Biochemist: The target is protein S100 from Percidae, the perch family: MSKLQTAMAILIEVFHSYSGKEGDKNKLNKSELKNLLKTELKIDGGDSREIEGMMRELDADRDGEVNFQEYVTLVAAMTMISNEFFQK

The starting binder is a nanobody: DVQLVESGGGLVQPGGSLRLSCAASGDISISYAMGWYRQAPGKQRELVATIWLTWFPPYADSVKGRFTISRDNAKNTVYLQMNSLRPEDTAVYYCNARPVLRRAGGPNYWGQGTLVTVSS

Predicted structure:
């Protein structure tokens, strides 16, 4: 597999390793999202207000969970922020 | 509406340290990344550091420089710790907040700037 295909496979694997723990196994609840961010990206959101704000901005459905599309949107935002150091 | 107020600039000798602060009024929310830019006389404004939440981008881990950005979410404030300052660091430093999630849609916000002069 190419580097990009490998990165996409890992991105998908990471999502499911957290979403599969409880509740809807194809969505991230607040606790699962917090754990994913802390473990994989070293983001400590502090209290739940930051995570709730993030879920609201990602247009999580009214059940308060993040689907795969919303997770990819979040990862894209982080990637874009990281890429700023490669721009003039 | 958001206002950004920088502080902490001043005159410092080479090798010295300064800590810049950027206090945000209004709801900066997680939709905004915050950063520091600087502009020396006659030069283009350049990005110095960016932070979103408390996260450093993975690409910046290998560049532990003289400067460190940090954020205190409880105070809605971003800091730039500047160590081992050099004359070429002399510039006006601007705090910036910009949207990073598509739905945010808001404009970039800029502070008025704080002057850092490094001179013996």
């Amino acid at each position: 597999m190419s580097k990009l295909q490998t990165a996409m496979a890992i991105l998908i694997e990471v999502f499911h390793s957290y979403s599969g723990k409880e509740g809807d196994k194809n969505k991230l609840n607040k606790s699962e999202l917090k754990n994913l961010l802390k473990t994989e990206l070293k983001i400590d959101g502090g209290d739940s207000r930051e995570i709730e704000g993030m879920m609201r901005e990602l247009d999580a459905d009214r059940d308060g969970e993040v689907n795969f599309q919303e997770y990819v949107t979040l990862v894209a935002a982080m990637t874009m922020i990281s890429n700023e150091f490669f721009q003039k | 509406d958001v206002q950004l107020v920088e502080s902490g600039g001043g005159l410092v000798q080479p090798g010295g340290s300064l800590r810049l602060s950027c206090a945000a009024s209004g709801d900066i929310s997680i939709s905004y990344a915050m950063g520091w830019y600087r502009q020396a006389p006659g030069k283009q404004r350049e990005l110095v550091a960016t932070i979103w939440l408390t996260w450093f981008p993975p690409y910046a881990d290998s560049v532990k420089g003289r400067f460190t950005i940090s954020r205190d979410n409880a105070k809605n404030t971003v800091y730039l710790q500047m160590n081992s300052l050099r004359p070429e660091d002399t510039a006006v430093y601007y705090c910036n907040a910009r949207p990073v999630l598509r739905r945010a849609g808001g404009p970039n916000y800029w502070g008025q700037g704080t002057l850092v002069t490094v001179s013996s």

Where do they meet?

Structural biologist: On a mostly helical surface, where the target's Met54, Leu74, Ala77, Met78 and Ile81 form a hydrophobic patch flanked by its Glu50, Glu57 and Glu84. All three binder CDR loops reach it. Numbering is sequential along each chain, not an antibody scheme. Every structure and binding outcome here is computed, not measured.

Biochemist: Would Phe56 to Leu, in CDR2, hurt how this binder sticks?

Structural biologist: No, it likely has no real effect. Neither side chain keeps steady contact with the target in this pose. The starting design remains the current lead.

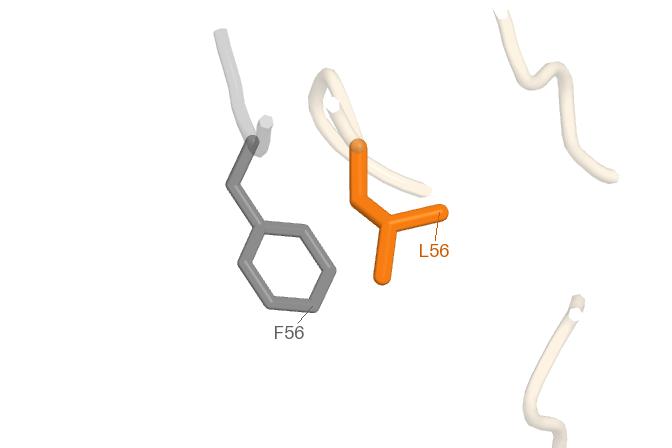
Phe56 to Leu, with no target residue near enough to draw; close-ups show old side chains gray, new ones orange and target residues blue. These views use one predicted model apiece and draw its polar contacts as dashes; the text counts only contacts that most of the models share.

Biochemist: How does Trp52 to Phe, in CDR2, affect the favourability of binding?

Structural biologist: It is predicted to be about unaffected. Trp52 covers the target's Leu74, Ala77, Met78 and Ile81. The smaller ring touches target Met54 and Ile81, while binder Thr54 gains a hydrogen bond to target Glu50, perhaps compensating. The edit is set aside.

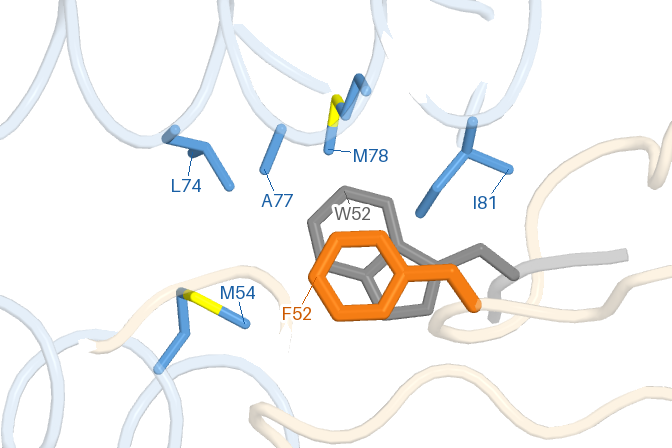
Trp52 to Phe, with target Met54, Leu74, Ala77, Met78 and Ile81.

Biochemist: Is Thr54 to Ser, in CDR2, an improvement?

Structural biologist: No, it is predicted to be roughly equal. Threonine grazes the target's Ile43 and Asp44, whereas serine hydrogen-bonds to its Glu50. That brings no clear gain, so threonine stays.

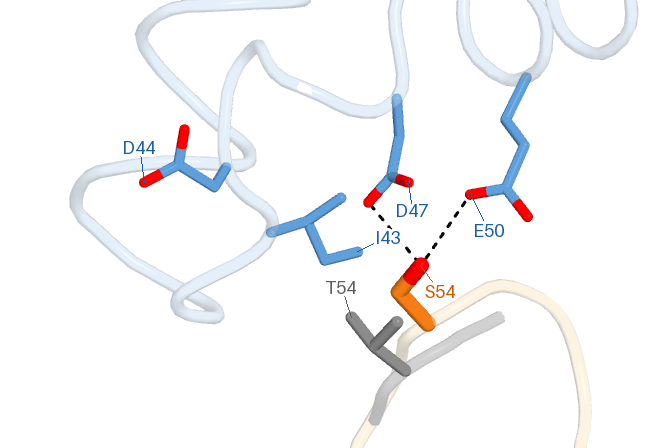
Thr54 to Ser, with target Ile43, Asp44, Asp47 and Glu50.

Biochemist: What would you expect from Arg103 to Lys, in CDR3?

Structural biologist: Expect roughly unchanged binding. Arginine lies against target Glu57, and lysine keeps the positive charge, but the variant's placement is too uncertain to interpret. The current lead stands.

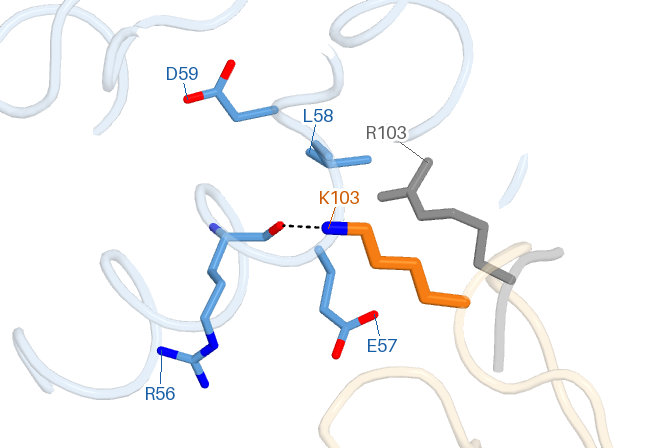
Arg103 to Lys, with target Arg56, Glu57, Leu58 and Asp59.

Biochemist: Would Arg98 to Tyr with Arg103 to Gln, both in CDR3, hurt?

Structural biologist: Yes, they're predicted to hurt, and are dropped. Arg98 forms a salt bridge with target Glu84, and Arg103 meets target Glu57. The variant has no reliable pose. Losing positive charge beside these acids may be responsible, though neither edit can be singled out.

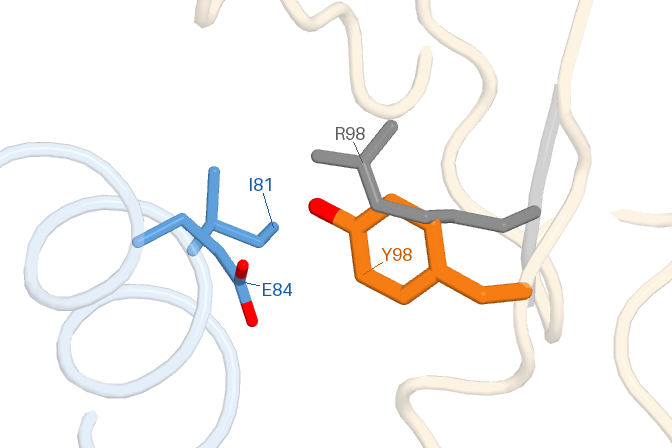
Arg98 to Tyr, with target Ile81 and Glu84.

Biochemist: How is binding affected by Trp52 to Phe, Pro58 to Leu and Tyr59 to Val, all in CDR2?

Structural biologist: Predicted favourability goes up, making this the current lead. Phe52 retains target Ala77 and Ile81. Pro58 only brushed target Ser82, but leucine rests against Ile81, Ser82 and Phe85. Val59 skims that Phe85, whereas tyrosine had no steady partner. Binder Phe56 now reaches target Ile43, Met78 and Ile81, although binder Asn73 loses its bond to target Glu50. Broader hydrophobic coverage may explain the gain, but credit belongs to the group.

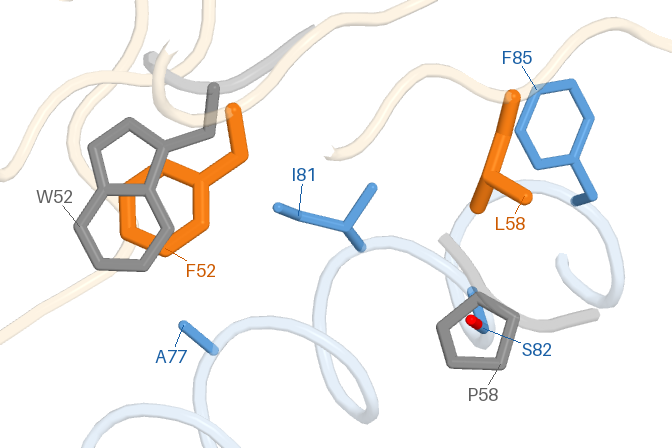
Trp52 to Phe and Pro58 to Leu, with the old binder overlaid on the new pose, beside target Ala77, Ile81, Ser82 and Phe85.

Biochemist: Do Phe52 to Ile, Thr54 to Tyr and Arg98 to Thr improve on that?

Structural biologist: No, they're a large predicted step backward, and are discarded. They remove the ring over target Ala77 and Ile81, add bulk where Thr54 has no steady contact, and give up the salt bridge to target Glu84. Without a trustworthy pose, the causes can't be separated.

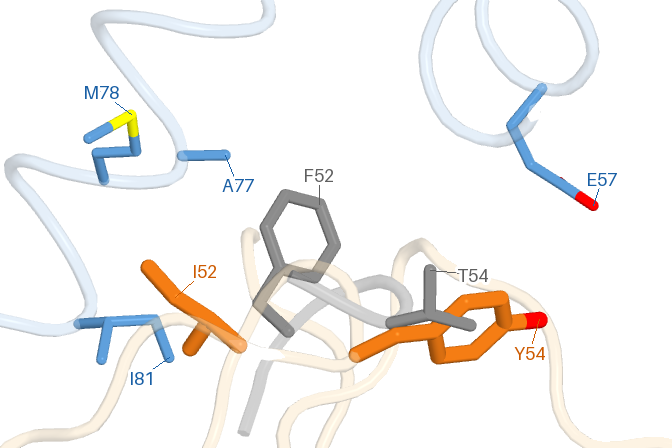
Phe52 to Ile and Thr54 to Tyr, with target Glu57, Ala77, Met78 and Ile81.

Biochemist: What would you expect from Phe56 to Leu in this background?

Structural biologist: Expect stronger binding, probably, so it joins the current lead. Leucine gives up target Ile43 but keeps Met78 and Ile81. Binder Phe52 gains target Met54 and Met78, and binder Ile30 regains Met54. Perhaps the smaller side chain lets its neighbours settle closer. The same edit was neutral when this position made no steady contact, so context matters.

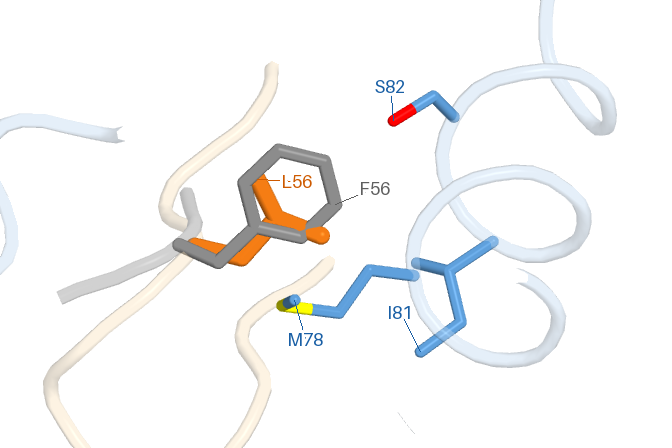
Phe56 to Leu, with the old binder overlaid on the new pose, beside target Met78, Ile81 and Ser82.

Biochemist: Would Val100 to Arg with Leu101 to Arg, in CDR3, hurt?

Structural biologist: Yes, they're predicted to hurt badly, and neither is kept. Val100 touches target Ile81, and Leu101 touches target Met54 and Ala77. The variant can't be placed reliably, but burying charges against that nonpolar surface would plausibly be costly.

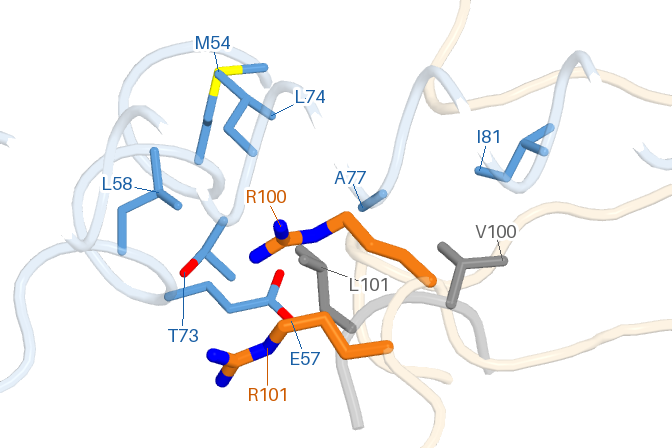
Val100 to Arg and Leu101 to Arg, with target residues including Met54, Ala77 and Ile81.

Biochemist: How do Thr50 to Phe and Thr54 to Asn, in CDR2, affect binding?

Structural biologist: Computed favourability goes down, so both threonines stay. Phe50 meets target Phe85, as threonine did. Thr54 now nestles against target Glu50 with side-chain and backbone hydrogen bonds; asparagine loses the backbone bond and the packing. Binder Trp55 also lets go of Glu50. That loosening may outweigh contacts gained elsewhere.

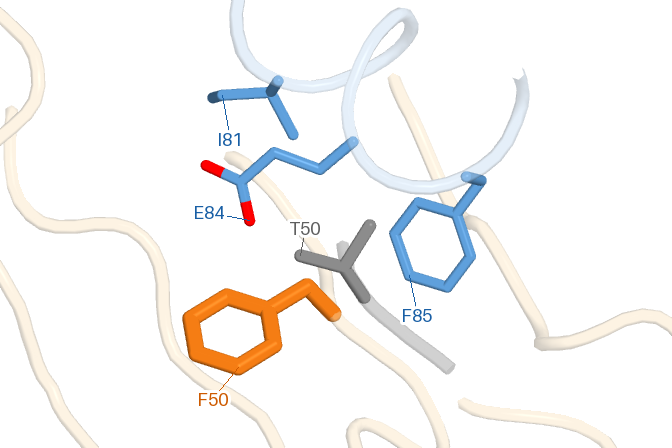
Thr50 to Phe, with target Ile81, Glu84 and Phe85.

Biochemist: Is Leu56 to His with Leu101 to Tyr an improvement?

Structural biologist: No, a predicted step backward, so the leucines remain. His56 keeps target Met78 but loses Ile81, and Tyr101 keeps target Ala77 but loses Met54. Binder Phe52 and Trp55 shed contacts too. These more polar rings may fit the hydrophobic patch less well.

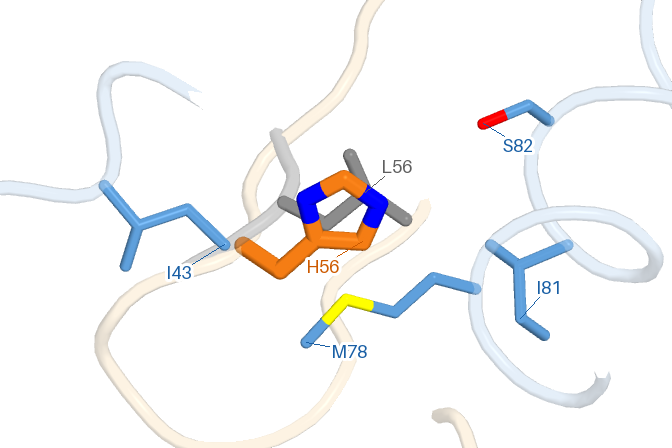
Leu56 to His, with target Ile43, Met78, Ile81 and Ser82.

Biochemist: What would you expect from Thr54 to Ser on the current lead?

Structural biologist: Expect roughly unchanged binding. Serine preserves the hydrogen bonding to target Glu50 and loses only the packing, suggesting that threonine's methyl group adds little. The edit isn't adopted.

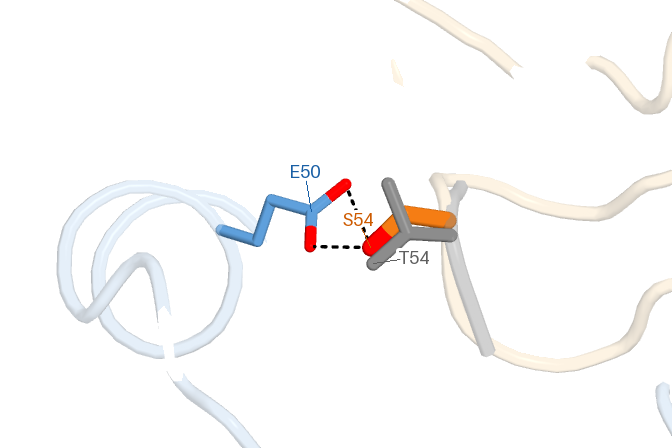
Thr54 to Ser, with target Glu50.

Biochemist: Would Trp55 to Ile, in CDR2, hurt?

Structural biologist: Yes, the predicted loss is large, and tryptophan stays. It sits among the target's Leu37, Ile43, Ile51, Met54 and Leu74, while touching and hydrogen-bonding to its Glu50. The variant has no dependable pose. Isoleucine is presumably too small for this pocket, and it lacks a side-chain hydrogen-bond donor.

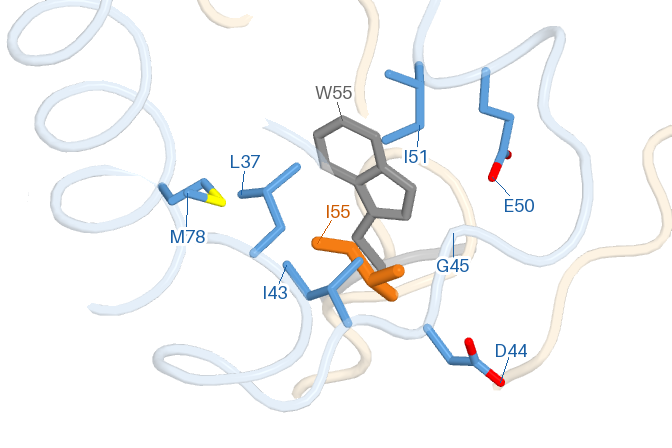
Trp55 to Ile, with the variant overlaid on the earlier pose, beside target residues including Leu37, Ile43, Glu50 and Ile51.

Biochemist: How is binding affected by Ser31 to Thr, in CDR1, with Ala104 to Gly, in CDR3?

Structural biologist: Predicted favourability goes up, and both enter the current lead. Serine hardly reaches target Glu57, whereas threonine sits against it. Position 104 has no steady contact either way, and binder Leu101 trades target Ala77 for target Leu58. The added methyl group or a more flexible loop could be responsible.

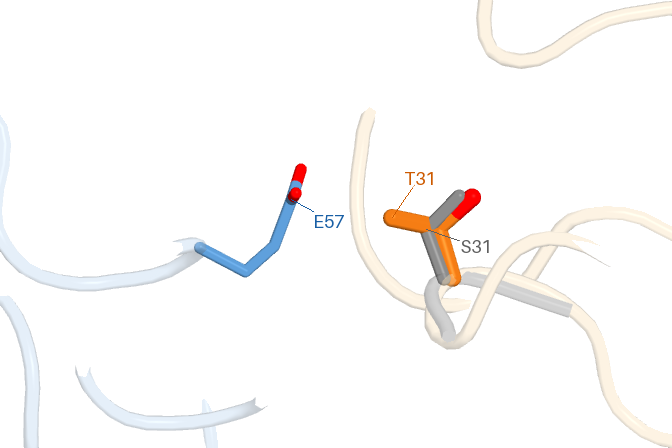
Ser31 to Thr, with target Glu57.

Biochemist: Is Thr54 to Arg an improvement?

Structural biologist: No, it's a large predicted step backward, and is dropped. Arginine keeps threonine's backbone bond and packing with target Glu50 and forms salt bridges to target Asp47 and Glu50. Binder Leu53 loses that glutamate, and CDR3 contacts shift. The contacts don't explain so big a loss; new salt bridges evidently guarantee nothing.

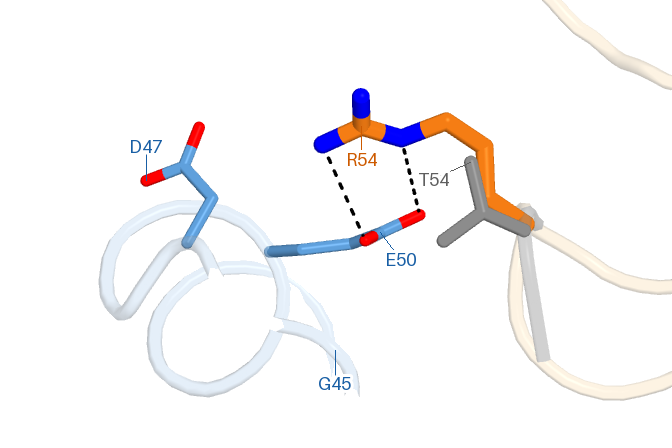
Thr54 to Arg, with target Gly45, Asp47 and Glu50.

Biochemist: What would you expect from Val59 to Phe?

Structural biologist: Expect much weaker binding, likely, so valine stays. It only skims target Phe85, and the variant's pose is uncertain, leaving the result unexplained by contacts. A ring might disturb how this end of CDR2 sits.

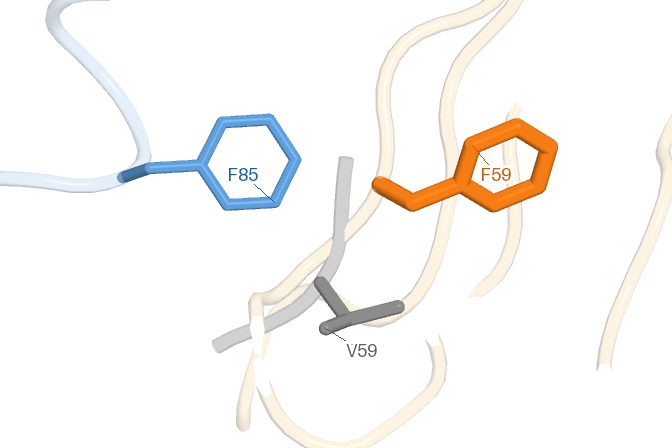
Val59 to Phe, with target Phe85.

Biochemist: Would Thr50 to Ile, Thr54 to Gln and Val100 to Thr hurt?

Structural biologist: Yes, they're predicted to hurt, and none is kept. Ile50 retains target Ile81 and Phe85, and Thr100 retains target Ile81. Gln54 loses the side-chain hydrogen bond to target Glu50, and CDR1 contacts rearrange. The lost bond or extra polarity beside Ile81 could contribute.

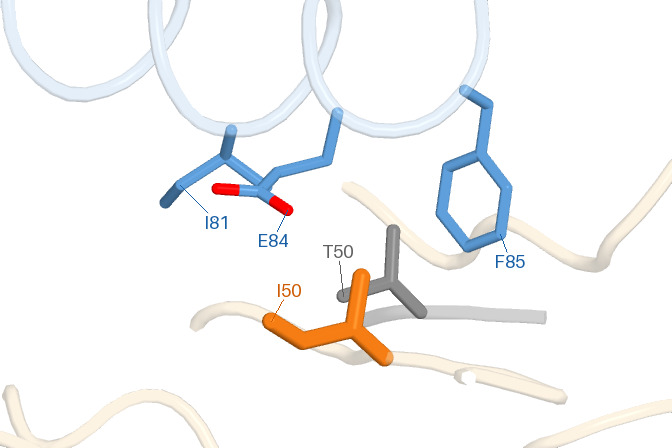
Thr50 to Ile, with target Ile81, Glu84 and Phe85.

Biochemist: How does the binder's Leu58 to Ala affect binding?

Structural biologist: Modelled favourability goes down, so leucine stays. Alanine still touches target Phe85 but loses Ser82, and binder Leu56 loses target Ile81. Leucine's extra reach probably helps seat this stretch against the helix.

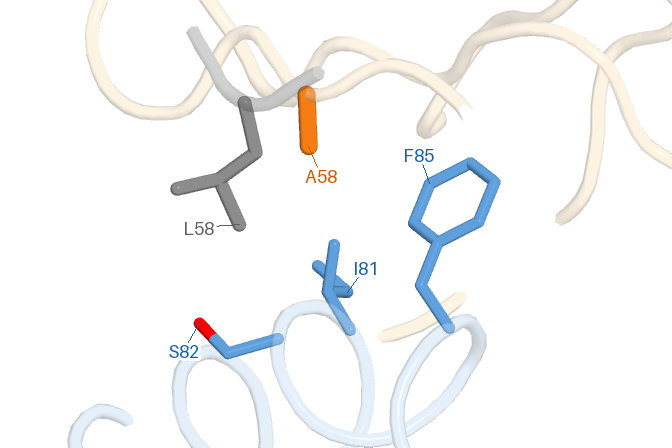
Leu58 to Ala, with target Ile81, Ser82 and Phe85.

Biochemist: Is Ala33 to Leu, in CDR1, an improvement?

Structural biologist: Yes, a predicted improvement, and it is kept. Both residues touch target Ile81, but leucine may fill the space better. Binder Ser29 gains a hydrogen bond to target Glu57, and binder Ile30 moves from target Gly53, Met54 and Glu57 to Arg49 and Glu50. A similar shift accompanied an unfavourable round, so it is unlikely to be the whole explanation.

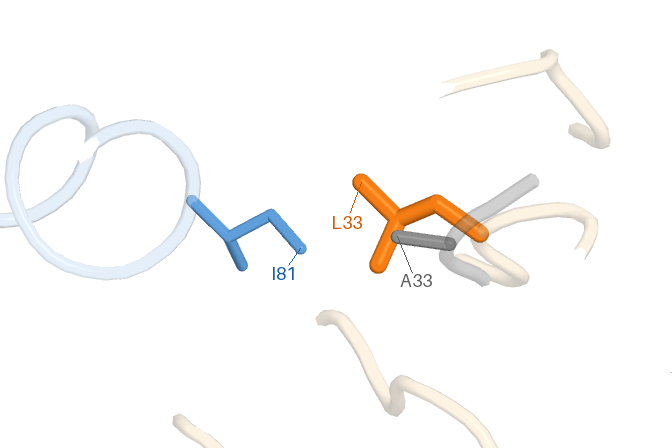
Ala33 to Leu, with target Ile81.

Biochemist: Which design comes out best overall?

Structural biologist: That one, carrying Thr31, Leu33, Phe52, Leu56, Leu58, Val59 and Gly104. It is predicted to bind far better than the start, with a confidently modelled interface.

Its sequence is: DVQLVESGGGLVQPGGSLRLSCAASGDISITYLMGWYRQAPGKQRELVATIFLTWLPLVADSVKGRFTISRDNAKNTVYLQMNSLRPEDTAVYYCNARPVLRRGGGPNYWGQGTLVTVSS

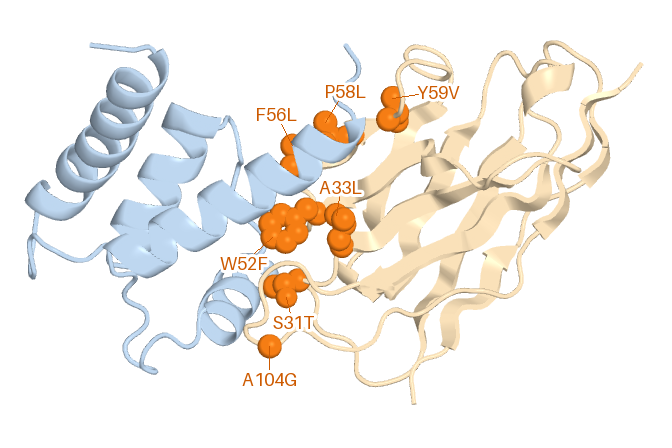
The final complex, with the target pale blue, the binder pale orange and side chains that differ from the start as orange spheres.

Biochemist: So what does this target want from a binder?

Structural biologist: The predictions favor broad hydrophobic coverage with polar contacts around the rim. Binder Trp55 supplies a large ring for the pocket by target Leu37, Ile43 and Ile51. Binder Leu33, Phe52, Leu56, Leu58 and Val100 surround target Ile81 with nonpolar side chains, extending to its Met78 and Phe85, while binder Leu101 covers target Leu74 and Ala77.

At the rim, they favor a small hydroxyl side chain, threonine or serine, at binder position 54 for target Glu50. The best design also sets Ser29 and Thr31 against target Glu57 and keeps Arg98 paired with target Glu84, though none of these is tested alone.

They argue against shrinking binder Trp55 or Leu58, and against arginine at 54 or phenylalanine at 59. On weaker evidence from combined edits, they also disfavor removing the positive charges at binder positions 98 and 103, or putting charged or polar side chains at 56, 100 and 101, which face the hydrophobic patch.